Recognition of SdhE by a series of nanobody variants

A tryptophan on a helix, with its broad indole ring, was the most distinctive residue of this site on the FAD assembly factor SdhE from Alphaproteobacteria. The binder was a nanobody of 123 residues. All structures and binding effects described here were inferred by computation rather than observed.

Target sequence: MTDDTEIQRKKLRIRAWRRGFKEADLILGRFADARLDGLSPAEVDDFERLLDENDADIYAWIIGKEPTPDQFDGPVMDALKGFRVDADAAFGDGPKE

Starting nanobody: QVQLVESGGGMVQPGGSLRLSCAASGFTLRNHDMHWVRRAPGKGPEWVSTITPGIDLTYYADSVKGRFTISRDNAKNTLYLQMNSLKPEDTALYYCAKLREGLGLGTRIKVYWGQGTQVTVSS

Co-folded model of the target and the binder:
Amino acid sequence: MTDDTEIQRKKLRIRAWRRGFKEADLILGRFADARLDGLSPAEVDDFERLLDENDADIYAWIIGKEPTPDQFDGPVMDALKGFRVDADAAFGDGPKE
Amino acid sequence: QVQLVESGGGMVQPGGSLRLSCAASGFTLRNHDMHWVRRAPGKGPEWVSTITPGIDLTYYADSVKGRFTISRDNAKNTLYLQMNSLKPEDTALYYCAKLREGLGLGTRIKVYWGQGTQVTVSS
Repeated sequence: MTDDTEIQRKKLRIRAWRRGFKEADLILGRFADARLDGLSPAEVDDFERLLDENDADIYAWIIGKEPTPDQFDGPVMDALKGFRVDADAAFGDGPKE
Repeated sequence: QVQLVESGGGMVQPGGSLRLSCAASGFTLRNHDMHWVRRAPGKGPEWVSTITPGIDLTYYADSVKGRFTISRDNAKNTLYLQMNSLKPEDTALYYCAKLREGLGLGTRIKVYWGQGTQVTVSS
């Protein structure tokens, strides 16, 4: 019965985009669009717990303005911290001329 | 197969308008964030605009805000960029882009691109 995780992913994709300010929306929403379907159920749960936190705090942790709390330290937060650089690198490769 | 085909570029005078189109196939456009990215001659890619899946929240680079409008027509599976009050600085090859979904942590992020459509703004 994997349907519950798939329903969870759909809900989280919507939640990731509804953060309330541009920078968080673009990091969390794009991360969800690119990565969420490839996360393990445990990683999906970790992402869900993170999205329950205050948006300004989440953003501050991702950009390194504040240290990440121990309960959120892990592969999902690590990937979020690198996501903008990884996405910029992917766009920077661009289509071949 | 994901395919993106841009059209609607051309030459226009400063202050003019153009509407770009991006016909999508191989996926349902309204279920994904979609982007416009441009590349001016000799420059790296510059993100221009994003529209979100389902609810049509829109985001713009500061350089185009108030002049450009991203939209989509879900029935035609087509993304649009309405460009008004064009400036010479807007001269670029314009691409629509989609991030590939389903990539696990640690894998390289990939982007599906169209061929691009040229916009030239000159007096």

Residues are numbered sequentially along each chain, without an antibody numbering scheme. Every substitution was in the nanobody, and each mutant was built from and compared with the incumbent, the best design up to that point.

T107I replaced a CDR3 threonine that hydrogen-bonded to target R35 through both backbone and side chain. The mutant's predicted grip on the target loosened, and the starting design remained the incumbent. No reliable binding geometry emerged, but isoleucine lacks a hydroxyl, so losing the side-chain bond was a plausible cause.

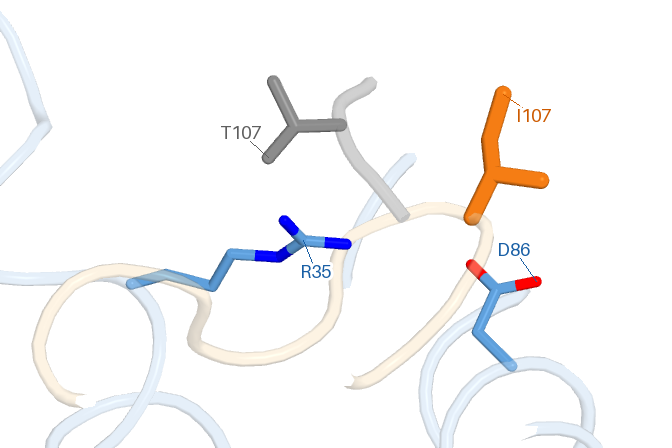
T107I laid onto the earlier pose, with the old side chain gray, the new one orange and target R35 and D86 blue. Only one of the repeated predictions is pictured each time, with dashes for its possible hydrogen bonds; the discussion ignores those that don't recur across predictions.

G102I put a branched side chain on a CDR3 glycine whose backbone hydrogen-bonded to that of target A34. Modelled binding got worse, and the substitution was dropped. The mutant could not be placed with confidence. The close approach of the two backbones may have left little room for a side chain.

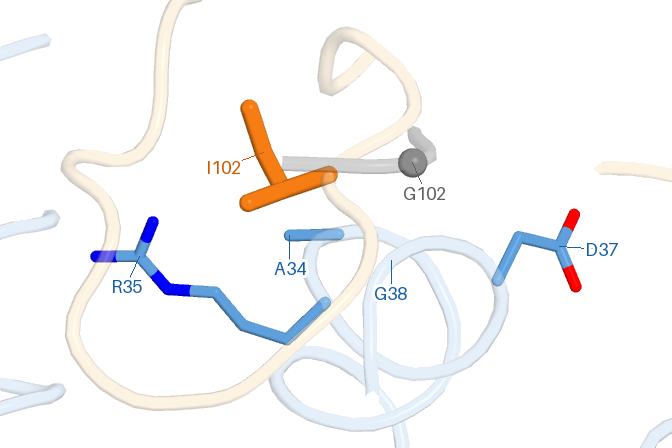
G102I laid onto the earlier pose, beside target A34, R35, D37 and G38.

D33S changed a CDR1 aspartate that lay against target W17 and the target's own D33. With serine in place, the target was predicted to be engaged better, and this mutant became the incumbent. The serine hydrogen-bonded to both residues and still touched the indole. Elsewhere, binder E101 gained a salt bridge to target R13 but came near the like charge of target D37, while binder R108 lost its bridge to target D93. The gain probably came from replacing repulsion between the two aspartates with a hydrogen bond.

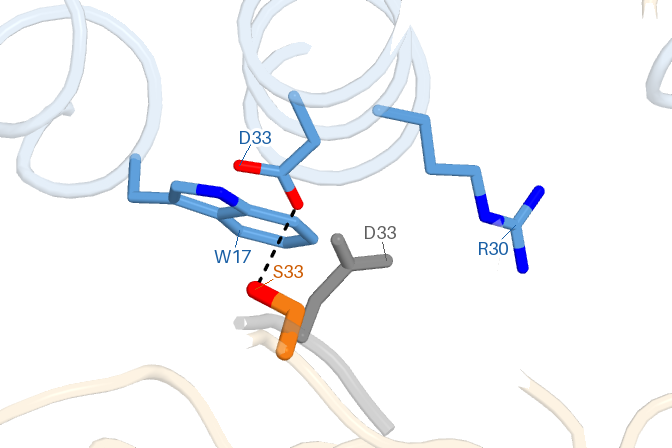
D33S with target W17, R30 and D33.

G102A added only a methyl group to the glycine paired with the backbone of target A34. For this binder, it greatly hindered predicted binding and was not kept. The model gave no dependable complex. That so small a group mattered suggested a very close fit, or a backbone conformation that only glycine adopts easily.

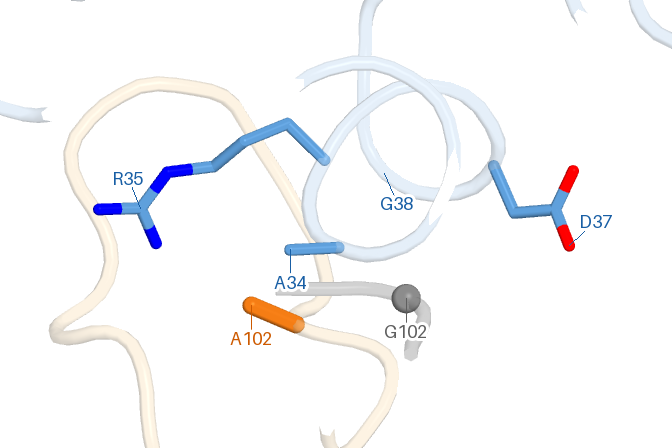
G102A laid onto the earlier pose, near target A34, R35, D37 and G38.

H35Y enlarged a CDR1 ring that rested on target F91. The computed grip neither tightened nor loosened appreciably, so histidine stayed. Tyrosine kept the F91 contact and also reached target R30, while binder W47 regained a contact with target K22. Either ring apparently served here, and the added contacts brought no clear benefit.

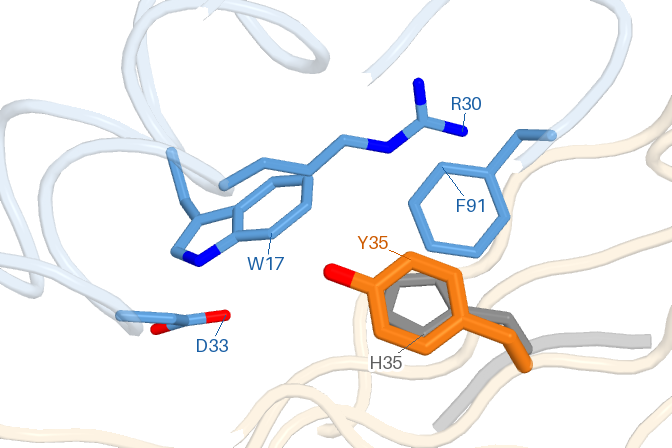
H35Y with target W17, R30, D33 and F91.

I55D+L103K introduced charges at a CDR2 isoleucine lying against target R18 and at a CDR3 leucine that bonded to the backbone of target A34 and leaned on R35. When it came to this pair, predicted binding got worse, and the incumbent stood. D55 formed a salt bridge with R18, but K103 lost both of the leucine's contacts and only grazed target G38. The loss in CDR3 may have outweighed the new ion pair, although neither substitution was tested alone.

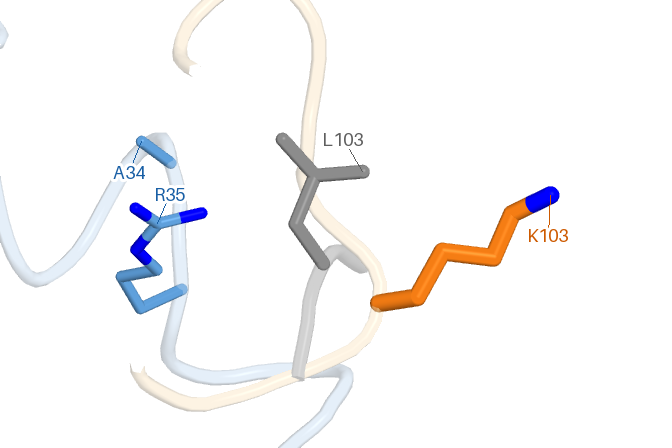
L103K with target A34 and R35.

T52V exchanged a hydroxyl for a methyl group on a CDR2 threonine touching target W17. With valine in place, the modelled target was engaged better, and the new incumbent carried D33S+T52V. Valine lay against the same indole, while binder S33 lost its hydrogen bond to that ring. A nonpolar side chain of nearly the same shape probably suited the aromatic surface better and cost less to remove from water.

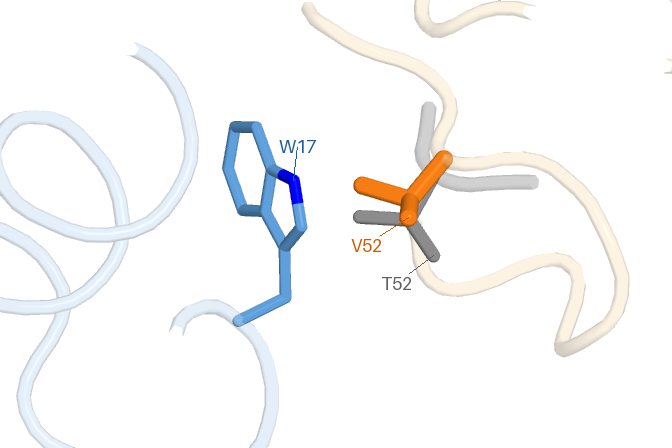
T52V beside target W17.

I109P altered a CDR3 isoleucine seated against target F83 and D86. The substitution severely hindered computed binding and was discarded. Proline kept both contacts and added target A87, and binder V111 met target A90, so the contacts did not explain the result. Proline's constrained backbone and missing amide hydrogen may have strained the loop.

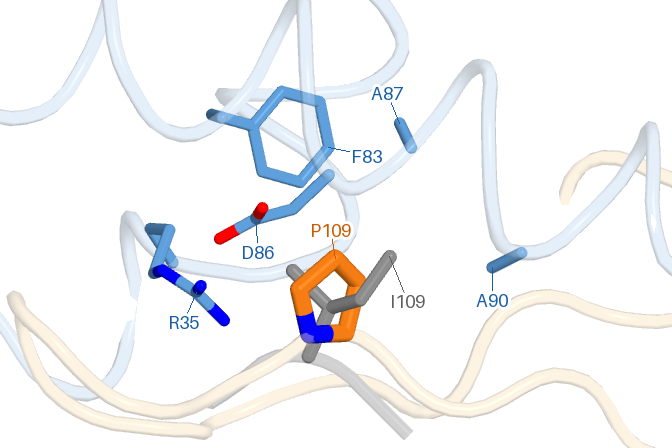
I109P with target F83, D86, A87 and A90.

L103K+I109P combined two CDR3 substitutions, at the leucine bonded to the backbone of target A34 and the isoleucine beside target F83 and D86. The predicted grip loosened sharply, leaving the incumbent unchanged. The mutant's position on the target was uncertain. Proline alone had already produced a large loss, so the lysine's share could not be judged.

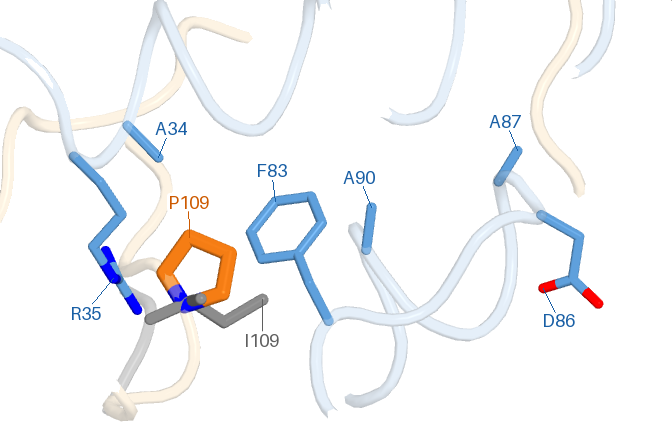
I109P in the double mutant, with target A34, R35, F83 and D86.

I109K placed a long, charged side chain where isoleucine met target F83 and D86. Here modelled binding got much worse, and isoleucine was retained. Lysine might in principle have paired with D86, but no trustworthy arrangement was found. A compact hydrocarbon against F83 was probably worth more than a complementary charge.

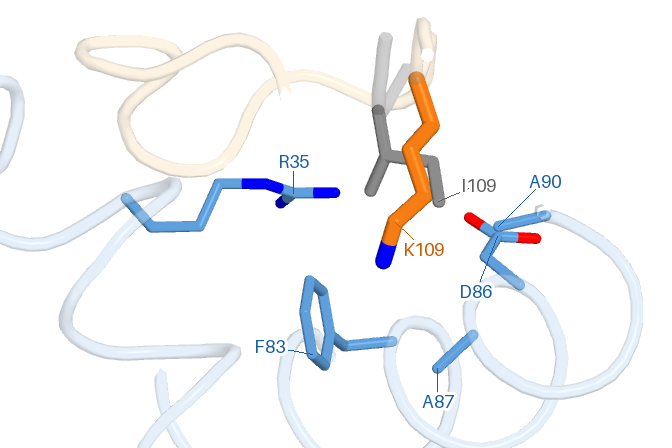
I109K with target R35, F83, D86 and A87.

G102Y installed an aromatic ring on the glycine that bonded to target A34. With tyrosine in place, the target was predicted to be engaged far worse than by the incumbent, which was kept. The backbone hydrogen bond disappeared, and tyrosine merely brushed A34. Small, branched and aromatic replacements had now all fared poorly, pointing to a need for glycine itself.

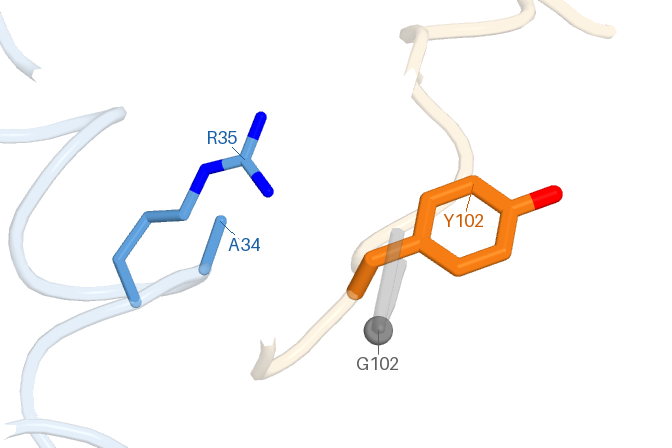
G102Y near target A34 and R35, with the old binder laid onto the new pose.

P53G+L105G removed a CDR2 proline with no lasting target contact and a CDR3 leucine that touched target F31, L39, E43, P75, V76 and A79. For this binder, the pair helped predicted binding, and both joined D33S+T52V in the incumbent. The backbone of G53 hydrogen-bonded to target R13, and that of G105 to target R35. Binder Y59 also reached target L26, while binder I55 left target R18. Added flexibility may have let the loops settle into backbone bonds that more than repaid the leucine's lost packing, but neither glycine could be credited separately.

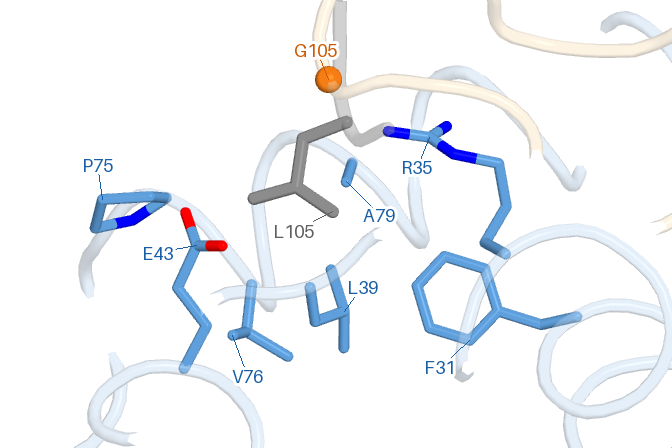
L105G with target F31, R35, L39, E43, P75, V76 and A79.

S33E returned a negative charge to the CDR1 position where serine hydrogen-bonded to target D33. The computed grip loosened greatly, and serine stayed. Glutamate made a salt bridge to target R30 but lay close to the carboxylate of target D33. The nanobody shifted, so that its P45 left target A90 and F91 and its W47 lost a backbone bond to F91. As with the original aspartate, repulsion was a likely cause, perhaps compounded by the longer side chain.

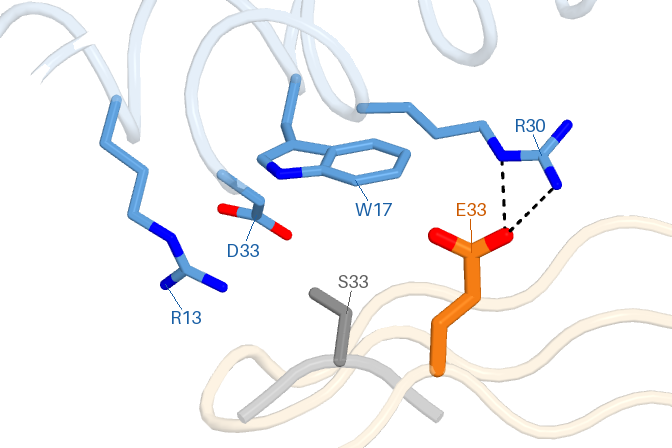
S33E with target R13, W17, R30 and D33.

R108V+I109N replaced a CDR3 arginine salt-bridged to target D86 and the adjacent isoleucine, which lay on target F83, D86 and A87. As for predicted binding, it got much worse, and neither was adopted. Valine scarcely reached target R35. Asparagine still touched F83 and hydrogen-bonded to R35 and the backbone of target A90, but the same P45 and W47 contacts were lost as with S33E. The new polar bonds apparently could not make up for the missing ion pair and nonpolar packing, though the two substitutions were not separated.

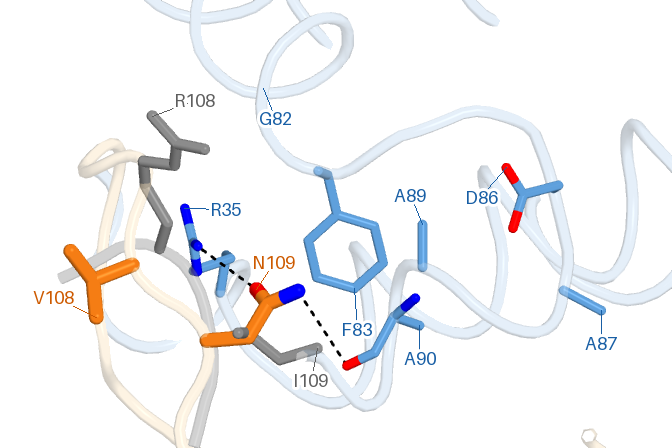
R108V+I109N with target R35, F83, D86, A87 and A90.

V52F+Y59M changed two CDR2 residues that flanked target W17. The tyrosine also touched target K22, D25 and L26, and hydrogen-bonded to D25 and the W17 backbone. With both in place, the modelled target was engaged far worse, and the incumbent held. No convincing complex was obtained. Phenylalanine may have crowded the indole, and methionine could not supply tyrosine's hydroxyl; either or both could have been responsible.

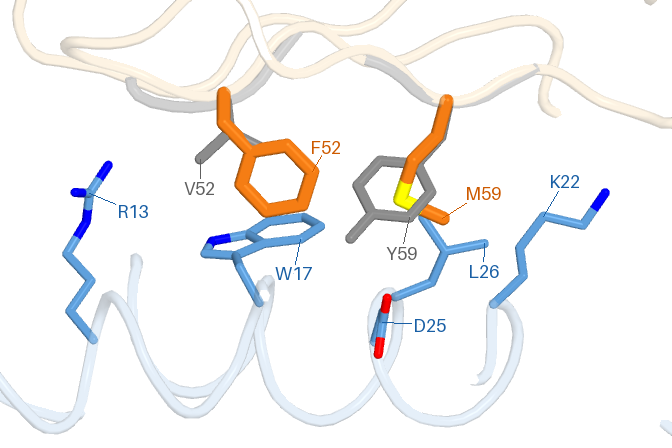
V52F+Y59M laid onto the earlier pose, with target W17, K22, D25 and L26.

Y59L+V111A replaced the same tyrosine, bonded to target W17 and D25, and shortened a CDR3 valine that only skimmed target A90. The pair strongly hindered predicted binding and was set aside. Leucine still met target W17, D25 and L26 but lost K22 and both hydrogen bonds, and alanine made no persistent contact. Binder P45 again left target A90 and F91, and the W47 backbone bond to F91 broke. Since the valine had been peripheral, loss of the tyrosine was the likelier cause, although it was not isolated.

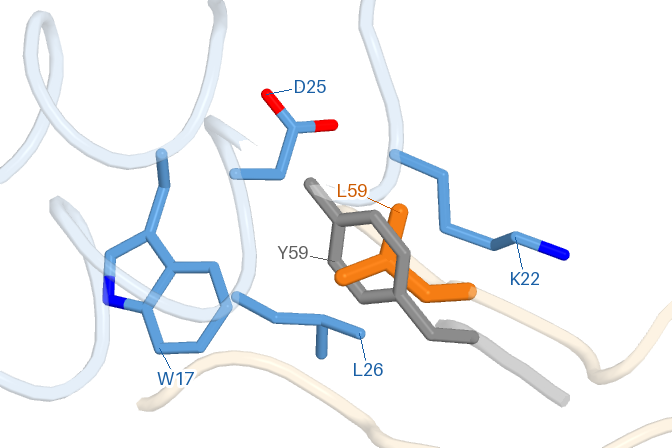
Y59L with target W17, K22, D25 and L26.

The best design overall carried D33S+T52V+P53G+L105G. It was predicted to bind far better than the starting nanobody, with moderate confidence in the modelled interface.

Final nanobody: QVQLVESGGGMVQPGGSLRLSCAASGFTLRNHSMHWVRRAPGKGPEWVSTIVGGIDLTYYADSVKGRFTISRDNAKNTLYLQMNSLKPEDTALYYCAKLREGLGGGTRIKVYWGQGTQVTVSS

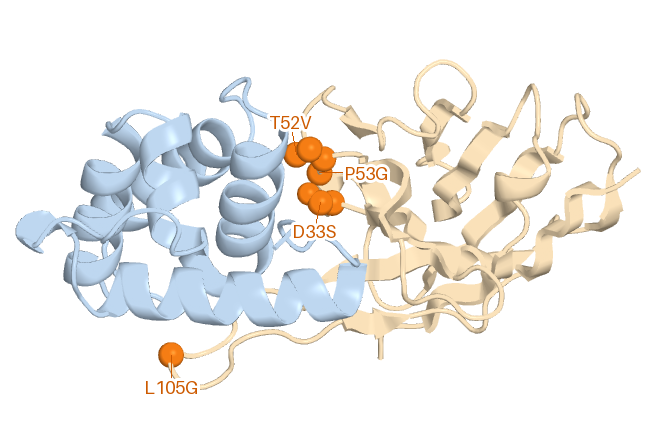
The whole final complex, with the target pale blue, the binder pale orange and the side chains that differ from the start as orange spheres.

The predictions favored a binder that surrounded target W17 with uncharged side chains from CDR2, namely T50, V52, L57 and Y59. Position 52 suited a small nonpolar residue, and position 59 appeared to need tyrosine, for both its ring and its hydrogen bond to target D25. Position 33 suited a small, neutral hydrogen-bond donor facing target D33. A second aromatic anchor, target F91, was enclosed by binder H35, V37, P45, W47 and L99, with tyrosine about as good as histidine at 35.

In CDR3, the predictions favored backbone hydrogen bonds from residues 102 to 105 and T107 to target A34 and R35, followed by R108 paired with target D86 and a hydrophobic I109 against target F83. Glycine was preferred at 102, and glycines at 53 and 105 were favored together. The models argued against an acid at 33, any tested side chain at 102, isoleucine at 107, and proline or lysine at 109. Less certainly, since they were tested only in pairs, they also argued against lysine at 103, a bulky ring at 52, asparagine at 109, and the loss of Y59 or R108.